Engineering an antibody Fv against an AsnC/Lrp ligand-binding domain

The surface covered by this antibody is mostly helical, with adjoining loops, and it mixes hydrophobic side chains with charged and polar ones. It belongs to a transcription regulator AsnC/Lrp ligand binding domain-containing protein from Candidatus Lokiarchaeota.

Target sequence: MEKIKMSTQDKVVAFILLVTDSVATQQIFHDVKKMDKVKEAHMIYGDYDLIIKVELNNLQEMTAFMMQLRKDFAVKKSSTLITLSEGNSS

Starting Fv: VH: EVQLVESGGVVVQPGGSLRLSCAASGFTFSDQSMSWVRQAPGKGLEWVSLIARSGSNSYYADSVKGRFTISRDNSKNSLYLQMSSLRAEDTALYYCASTPSYLYRGSPYQKDVWGKGTTVTVSS VL: DIQMTQSPSSLSASVGDRVTITCQASQVILFLLNWYQQKPGKAPKLLIYDASNLYTGVPSRFSGSGSGTDFTFTISSLQPEDIATYYCQQSDEIPYTFGPGTKVDIK

In silico complex, binder last:
């Protein structure tokens, strides 16, 4: 990590899949949409209940986001998919 | 006016119980994670407990686990701390505070708000 | 639990002096470290969040830096109204422990 130079303009774009308590999913969905770092959120069918798209400044912020998300919400399982590019924005 | 007003602090005997209340006004209470923070006379700040915006998750310092229960009623803009099995070391000024979260720090609704505190004295 | 220490425990400085306070965590934490100011008889106020970000309305003479285990808080030019006790607090891992505080006085 110390040897990796990260540009202040290089954003991390990730999709986070969440398994939540079924009684809490709608409330979590509404709460995550209020976060400035969350660009999209959807309730979904399948093995996961929520998918959210986040844009962060670096991987350290990604780590902090996930740790705080798990503390603020009853997340049973998560899977983080980091894009290989800055996303679709110029 | 944005404010938090704590109440319920009194002198109680060891082993006793007490409920603290905190009334919020001037901001959207349901958007804030809330904490209790205490300060013993002449001492530093000690984090006691945190409750998420919806009330779905609550957390405690080890020194109070099993004895204290944090709760909130968003319809009444109120935060509570139910205290039981009180000990002399629980003697402190208890602050109610909104807790800005990393998750919401771009949001116009995340604020740093503290009350003036309410004093709990545990003495025989 | 993460133990937080602060250095020095107290200091006395002249108006206009640069003041530096350090805070150390007992284990590596991310940048999730806050600095609070508490004046006598008053509730704490947030000055710096996430190691280096100035909270809204806080004067620019206050700053913070650091990561990992070692964090620094600086007042670039001490003012009379800065007499207070300053606390660091980590918000990386529950419980969100405070440092013991650093008392700052004007001599």
């Amino acid at each position: 990590m110390e040897k990796i130079k990260m540009s202040t303009q290089d954003k991390v774009v990730a999709f986070i899949l969440l398994v939540t308590d079924s009684v809490a999913t709608q409330q979590i969905f509404h709460d995550v949409k209020k976060m400035d770092k969350v660009k999209e959120a959807h309730m979904i069918y399948g093995d996961y209940d929520l998918i959210i798209k986040v844009e962060l400044n670096n991987l350290q912020e990604m780590t902090a986001f996930m740790m705080q998300l798990r503390k603020d919400f009853a997340v049973k399982k998560s899977s983080t998919l980091i894009t290989l590019s800055e996303g679709n924005s110029s | 006016e944005v404010q938090l007003v704590e109440s319920g602090g009194v002198v109680v005997q060891p082993g006793g119980s007490l409920r603290l209340s905190c009334a919020a006004s001037g901001f959207t209470f349901s958007d804030q994670s809330m904490s209790w923070v205490r300060q013993a006379p002449g001492k530093g700040l000690e984090w006691v407990s945190l409750i998420a915006r919806s009330g779905s998750n609550s957390y405690y310092a080890d020194s109070v686990k099993g004895r204290f229960t944090i709760s909130r009623d968003n319809s009444k803009n109120s935060l509570y701390l139910q205290m039981s099995s009180l000990r002399a070391e629980d003697t402190a000024l208890y602050y109610c505070a909104s807790t800005p979260s990393y998750l919401y720090r771009g949001s116009p609704y995340q604020k740093d708000v503290w009350g003036k505190g309410t004093t709990v004295t545990v003495s025989s | 639990d993460i133990q937080m220490t602060q250095s020095p425990s107290s200091l006395s400085a002249s108006v206009g002096d640069r003041v530096t306070i350090t805070c150390q965590a007992s284990q590596v934490i991310l940048f999730l470290l806050n600095w609070y100011q508490q004046k006598p008889g008053k509730a704490p106020k947030l000055l710096i969040y996430d190691a280096s970000n100035l909270y809204t309305g806080v004067p620019s003479r206050f700053s913070g830096s650091g990561s990992g285990t070692d964090f620094t808080f600086t007042i670039s030019s001490l003012q009379p109204e800065d007499i207070a006790t300053y606390y660091c607090q980590q918000s990386d891992e529950i419980p969100y422990t405070f440092g013991p505080g650093t008392k700052v006085d004007i001599k």

Residues are numbered sequentially along each chain shown, without a standard antibody numbering scheme. The structures and the changes in binding described here all come from computation, not from experiment. Each variant is built on the best design so far, called the reference, and is compared with it. A mutation is carried forward only when its variant becomes the reference.

Variant 1. Heavy-chain Tyr104Phe removes the hydroxyl from a CDR-H3 ring that rests against target Lys34 and Met35. The mutation is predicted to be helpful, and this variant becomes the reference. Phenylalanine keeps both contacts, while light-chain Leu32 loses its contact with target Ala64. The ring probably supplies what this site needs, since methionine and the stem of lysine both offer nonpolar surface.

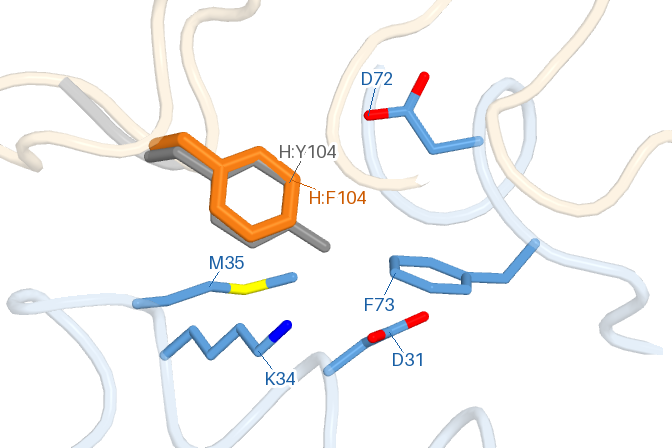
Heavy-chain Tyr104Phe beside target Lys34 and Met35, with the old side chain in gray, the new one in orange and target residues in blue. In every panel, a dashed line is a polar contact in that particular model; the text follows the consensus of the predictions, so the two can differ.

Variant 2. Heavy-chain Tyr102Gln replaces a CDR-H3 tyrosine that lies against target Lys37, Ala64, Phe65 and Gln68 and hydrogen-bonds to Glu61. It is predicted to diminish binding sharply, and the complex can no longer be modelled with confidence. Glutamine can form hydrogen bonds, but it presumably cannot cover this broad patch as an aromatic ring does.

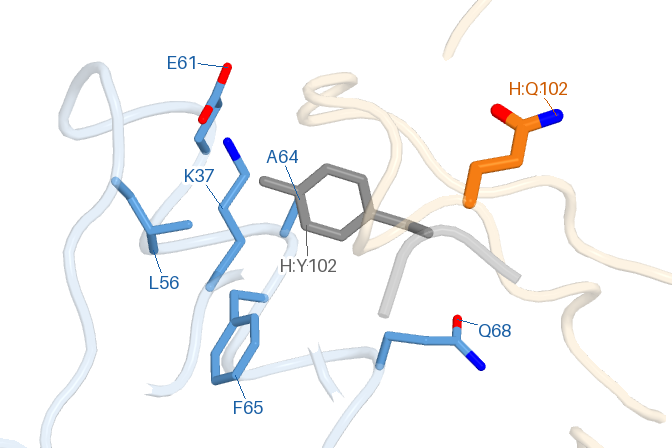
Heavy-chain Tyr102Gln with target Lys37, Glu61, Ala64, Phe65 and Gln68.

Variant 3. Heavy-chain Arg53Leu, in CDR-H2, removes a positive charge that pairs with target Asp31 but also lies near the positive target Lys34. The change is predicted to be harmless but no gain, so arginine stays. Leucine meets target Phe73. Elsewhere, the heavy-chain Tyr102 backbone gains a hydrogen bond to target Lys37, and light-chain Leu32 leaves target Gln68. The losses may roughly cancel the new contacts and the relief from repulsion.

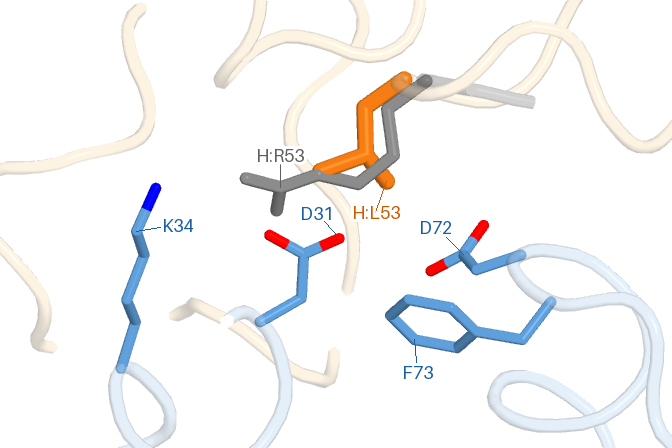
Heavy-chain Arg53Leu with target Asp31, Lys34, Asp72 and Phe73.

Variant 4. Light-chain Ser91His enlarges a CDR-L3 residue whose backbone hydrogen-bonds to target Gln68. It is predicted to be harmful. The backbone bond survives, but light-chain Leu32 no longer lies against that glutamine. Histidine may crowd a spot where serine fits easily.

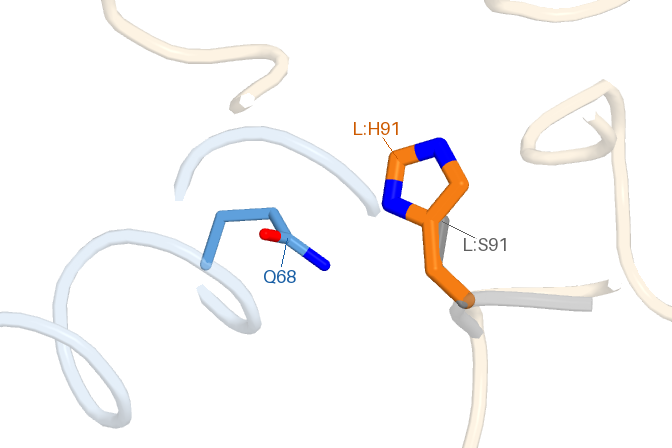
Light-chain Ser91His beside target Gln68.

Variant 5. Heavy-chain Phe104Asp puts a short acidic side chain in place of the ring that covers target Lys34 and Met35. Binding is predicted to diminish greatly, and no reliable arrangement of the complex emerges. Although a nearby lysine might seem to invite an acid, the likely requirement is nonpolar contact, and shielding a carboxylate from water is costly.

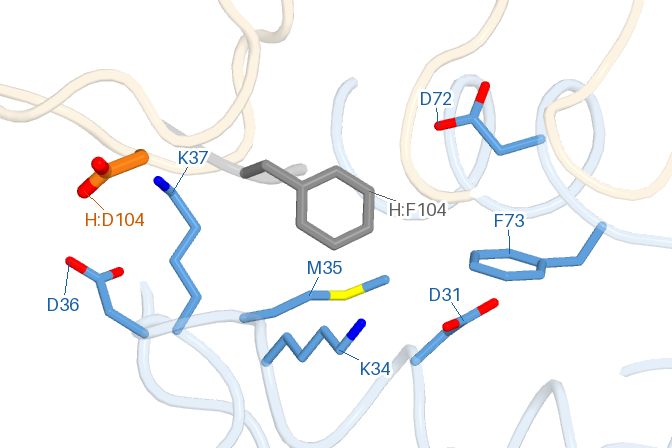
Heavy-chain Phe104Asp, laid onto the reference pose, with target Lys34, Met35, Asp36 and Lys37.

Variant 6. Heavy-chain Asp31Ile exchanges the CDR-H1 aspartate that forms a salt bridge with target Lys34 for a branched hydrocarbon. This is predicted to be very harmful, leaving the placement of the antibody uncertain. Isoleucine cannot pair with the lysine, and the acid may also be needed to offset the nearby positive charge of heavy-chain Arg53.

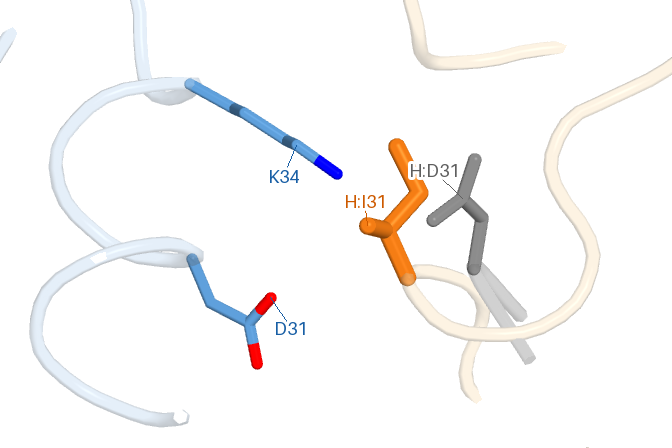
Heavy-chain Asp31Ile with the target's own Asp31 and Lys34.

Variant 7. Heavy-chain Tyr109Phe takes the hydroxyl from another CDR-H3 ring that contacts target Lys34 in the reference. The mutation is predicted to diminish binding. Phenylalanine still touches the lysine, and light-chain Leu32 regains target Ala64, so the contacts do not explain the loss. The same substitution can evidently have opposite effects at two positions beside one target residue.

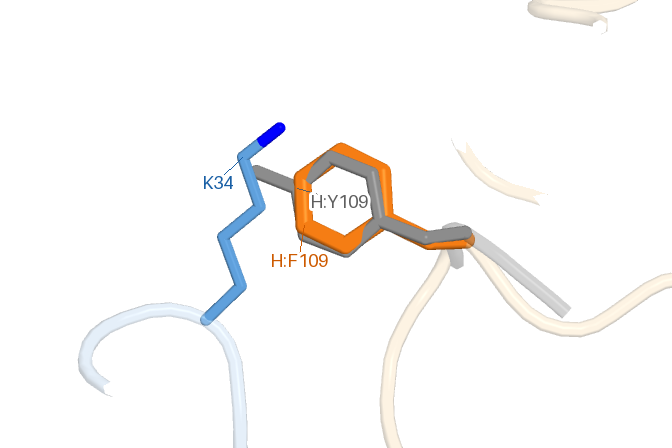
Heavy-chain Tyr109Phe beside target Lys34.

Variant 8. Heavy-chain Leu103Met alters the CDR-H3 residue nestled among target Met35, Phe65, Gln68, Leu69 and Asp72. It is predicted to be severely harmful, and the model finds no dependable binding pose. Both side chains are hydrophobic, which suggests that this pocket selects for shape, preferring branched leucine to the longer, more flexible methionine.

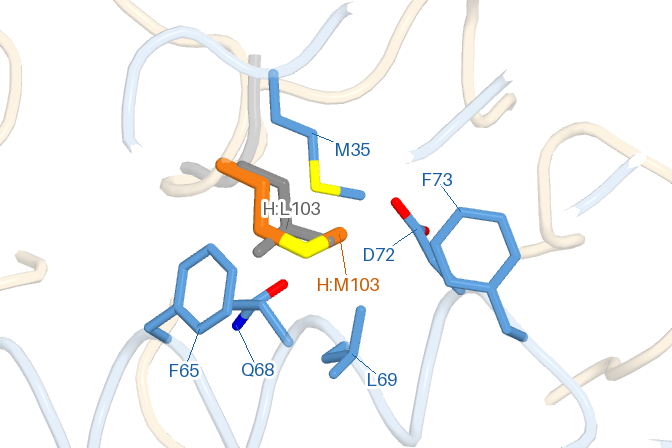
Heavy-chain Leu103Met among target Met35, Phe65, Gln68, Leu69 and Asp72.

Variant 9. Light-chain Tyr96Glu places an acid in CDR-L3 where tyrosine hydrogen-bonds to target Lys71. It is predicted to boost binding, and the variant becomes the reference. Glutamate forms a salt bridge with the lysine, which also gains a contact with heavy-chain Leu50 and loses its hydrogen bond to the light-chain Asp92 backbone. Giving the lysine a negatively charged partner probably accounts for the gain.

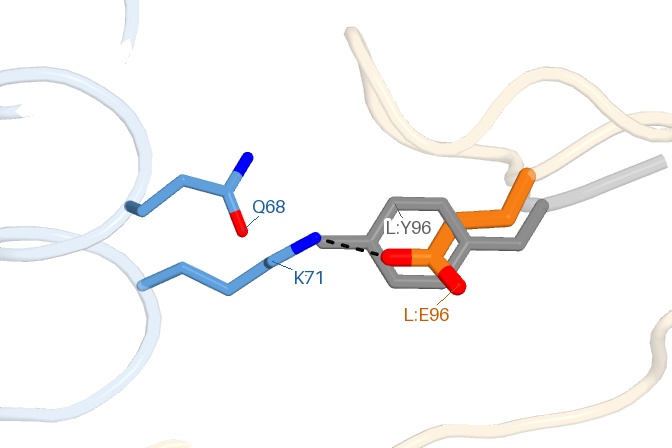
Light-chain Tyr96Glu with target Gln68 and Lys71.

Variant 10. Heavy-chain Tyr59Phe trims the hydroxyl from a CDR-H2 ring lying along target Lys71. The effect is predicted to be harmful, although the ring keeps that contact. In the starting model this tyrosine also hydrogen-bonds to the lysine's backbone. That suggests a role for the hydroxyl, but the bond is absent from the current reference, so the explanation is tentative.

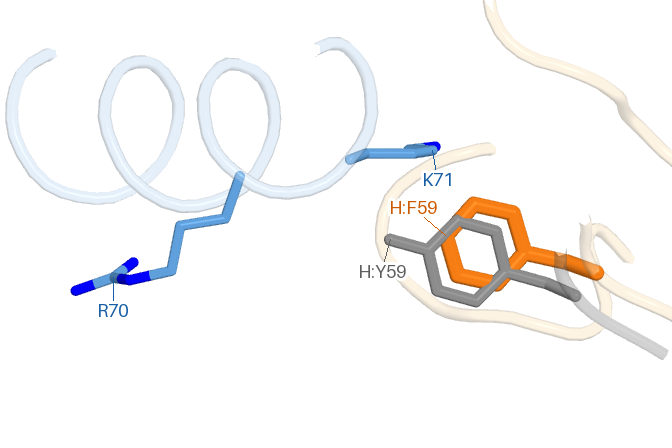
Heavy-chain Tyr59Phe with target Arg70 and Lys71.

Variant 11. Light-chain Phe31His substitutes a smaller, more polar ring for the CDR-L1 phenylalanine that covers target Gln60, Glu61 and Ala64. Binding is predicted to diminish steeply. Histidine only grazes target Glu61, so the likely cause is lost packing against the helix. Even polar residues such as glutamine and glutamate have methylene groups on which a nonpolar ring can rest.

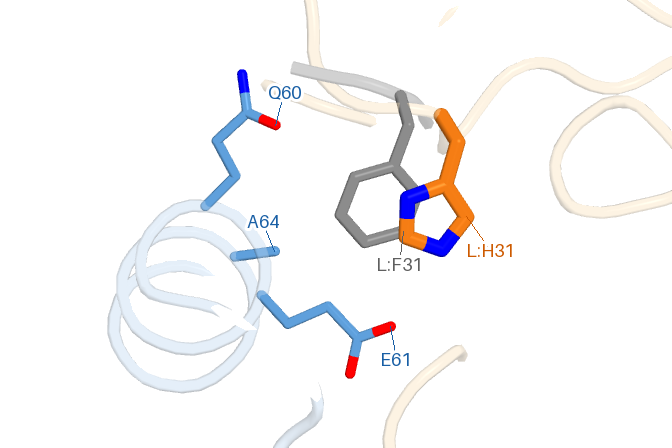
Light-chain Phe31His with target Gln60, Glu61 and Ala64.

Variant 12. Heavy-chain Tyr102Trp enlarges the ring that contacts target Lys37, Ala64, Phe65 and Gln68, and removes the hydroxyl that bonds to Glu61. The mutation is predicted to be helpful and joins the reference. Tryptophan lies against target Lys37, Glu61, Ala64 and Phe65, and its backbone hydrogen-bonds to Lys37. Its broader aromatic face seems to outweigh the lost Glu61 bond and Gln68 contact, as well as the parting of heavy-chain Leu50 from target Lys71.

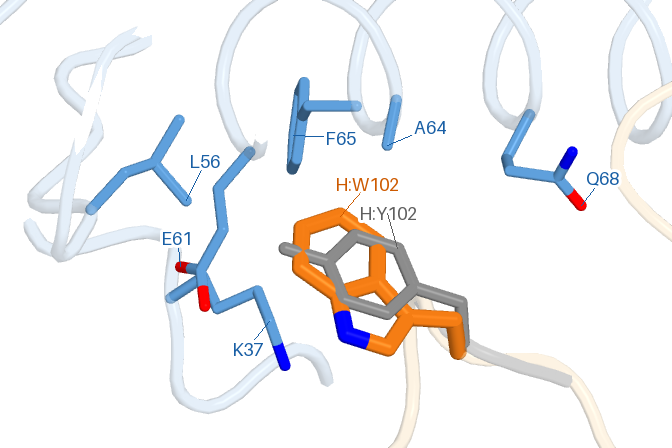
Heavy-chain Tyr102Trp with target Lys37, Glu61, Ala64, Phe65 and Gln68.

Variant 13. Light-chain Asp92Asn neutralizes a CDR-L3 residue whose backbone now hydrogen-bonds to target Gln68. It is predicted to diminish binding. That bond persists, and the light-chain Ser91 backbone gains one to target Lys71, so direct contacts give no reason for the decline. One possibility is weaker long-range attraction between the loop and the lysine.

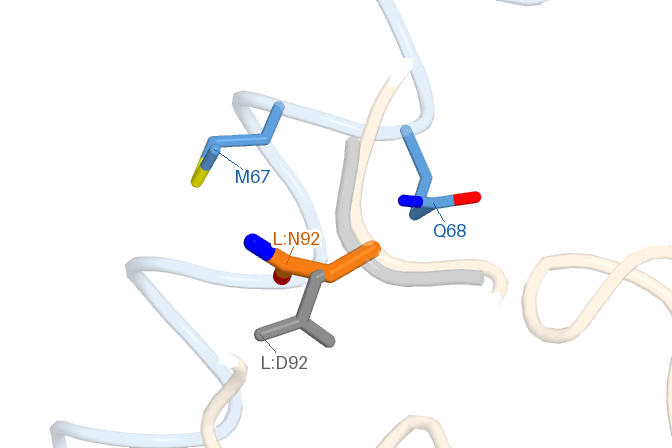
Light-chain Asp92Asn with target Met67 and Gln68.

Variant 14. Light-chain Leu30Val shortens a CDR-L1 side chain that spans target Gln60, Thr63 and Ala64. This change is predicted to be harmful. Of those partners, valine retains only Gln60, apparently lacking the reach to cover the next turn of the helix. A new hydrogen bond from the light-chain Ser91 backbone to target Lys71 does not make up the difference.

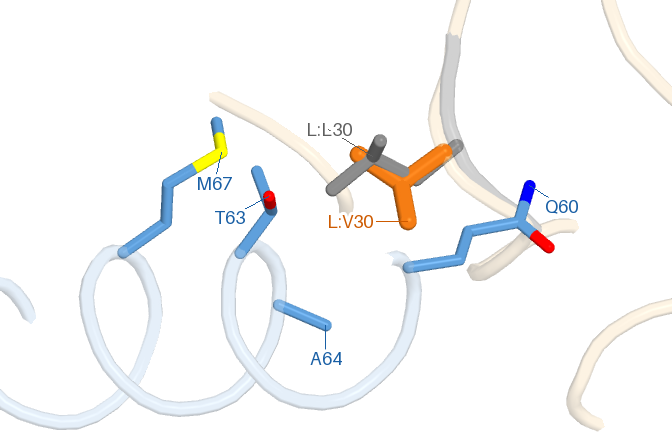
Light-chain Leu30Val with target Gln60, Thr63, Ala64 and Met67.

Variant 15. Light-chain Ile94Trp introduces a large aromatic group where a CDR-L3 isoleucine leans on target Lys71. It is predicted to be highly harmful, and no trustworthy model of the complex results. Both antibody chains gather around this lysine, so the space may suit the shape of isoleucine and leave little room for an indole ring.

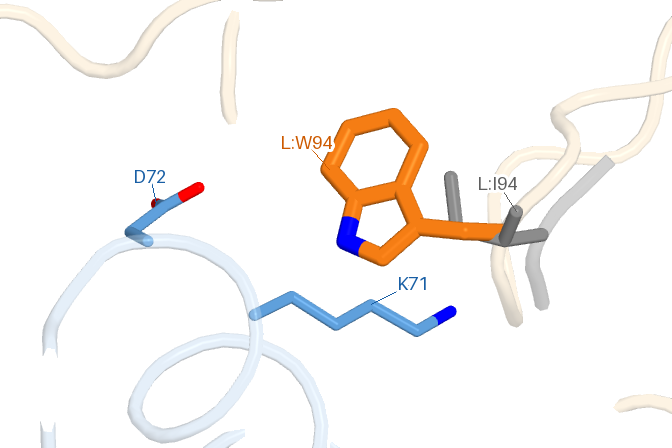
Light-chain Ile94Trp with target Lys71 and Asp72.

Variant 16. Light-chain Ile94His replaces the same isoleucine, against target Lys71, with a compact polar ring. The mutation is predicted to diminish binding greatly. Histidine scarcely reaches the lysine, which also loses its contact with heavy-chain Tyr59 and its backbone hydrogen bond with heavy-chain Asn57. A poor fit on the light-chain side appears to unsettle the heavy-chain side too.

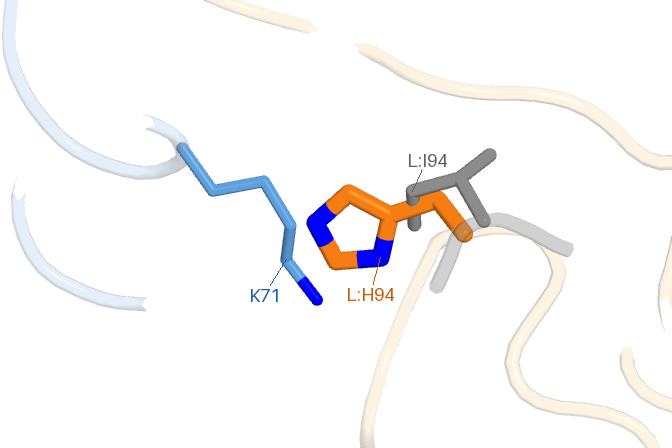
Light-chain Ile94His beside target Lys71, with the reference antibody laid onto the variant's pose.

Variant 17. Heavy-chain Ser56Ile adds hydrophobic bulk to a CDR-H2 position that only brushes target Asp72, Phe73 and Ala74. It is predicted to be harmless, with binding essentially unchanged, and serine is retained. Isoleucine makes only glancing contact with target Ala24 and Ala74. This position probably lies too near the rim for either side chain to contribute much.

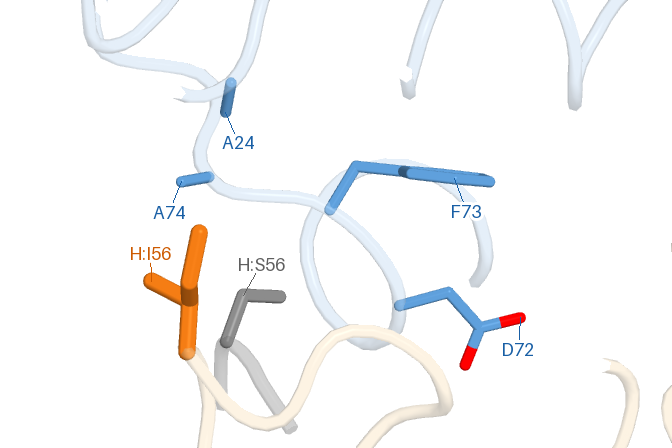
Heavy-chain Ser56Ile with target Ala24, Asp72, Phe73 and Ala74.

Variant 18. Light-chain Ile94Leu moves the branch point of the side chain that rests on target Lys71 without changing its size. It is predicted to be harmful, though less so than either ring. Leucine still contacts the lysine. Taken together, the substitutions here suggest that an aliphatic group of this size matters, and that branching next to the backbone gives the better fit.

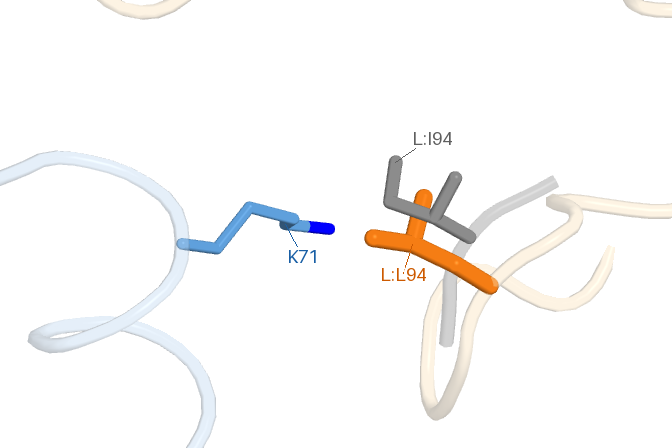
Light-chain Ile94Leu beside target Lys71.

The best design overall is variant 12, which carries heavy-chain Tyr102Trp/Tyr104Phe and light-chain Tyr96Glu. It is predicted to bind far better than the starting Fv, although confidence in its modelled interface is only moderate.

Final Fv: VH: EVQLVESGGVVVQPGGSLRLSCAASGFTFSDQSMSWVRQAPGKGLEWVSLIARSGSNSYYADSVKGRFTISRDNSKNSLYLQMSSLRAEDTALYYCASTPSWLFRGSPYQKDVWGKGTTVTVSS VL: DIQMTQSPSSLSASVGDRVTITCQASQVILFLLNWYQQKPGKAPKLLIYDASNLYTGVPSRFSGSGSGTDFTFTISSLQPEDIATYYCQQSDEIPETFGPGTKVDIK

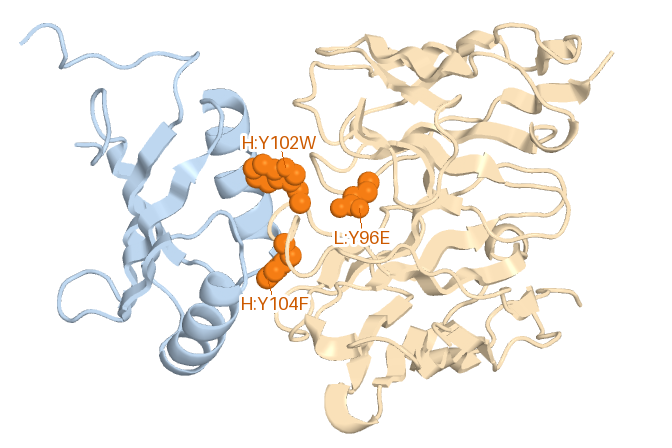
The whole final complex, with the target in pale blue, the antibody in pale orange and the side chains that differ from the start as orange spheres.

Against this target, the predictions favor a hydrophobic center supplied by CDR-H3. Heavy-chain position 102 needs a broad aromatic ring over target Lys37, Ala64 and Phe65, with tryptophan the best of those tried. Heavy-chain position 103 needs leucine among target Met35, Phe65 and Leu69, and position 104 prefers phenylalanine against target Lys34 and Met35. Light-chain Leu30 and Phe31 extend the nonpolar cover along the helix, from target Gln60 to Ala64.

Around that center, the predictions favor acidic partners for two lysines: heavy-chain Asp31 for target Lys34, and light-chain Glu96 for target Lys71. The latter lysine is also held by light-chain Ile94 and by heavy-chain Asn57 and Tyr59. Light-chain Ser91 is best left small and Asp92 charged, while heavy-chain positions 53 and 56 each tolerate the hydrophobic replacement tried.

The changes to avoid are polar replacements for the central hydrophobic residues, loss of the interface acids, and reshaping of closely fitted aliphatic side chains, even by conservative mutations. Tyrosine hydroxyls must be judged site by site, since the predictions favor removing the one at heavy-chain position 104 and keeping those at heavy-chain positions 59 and 109.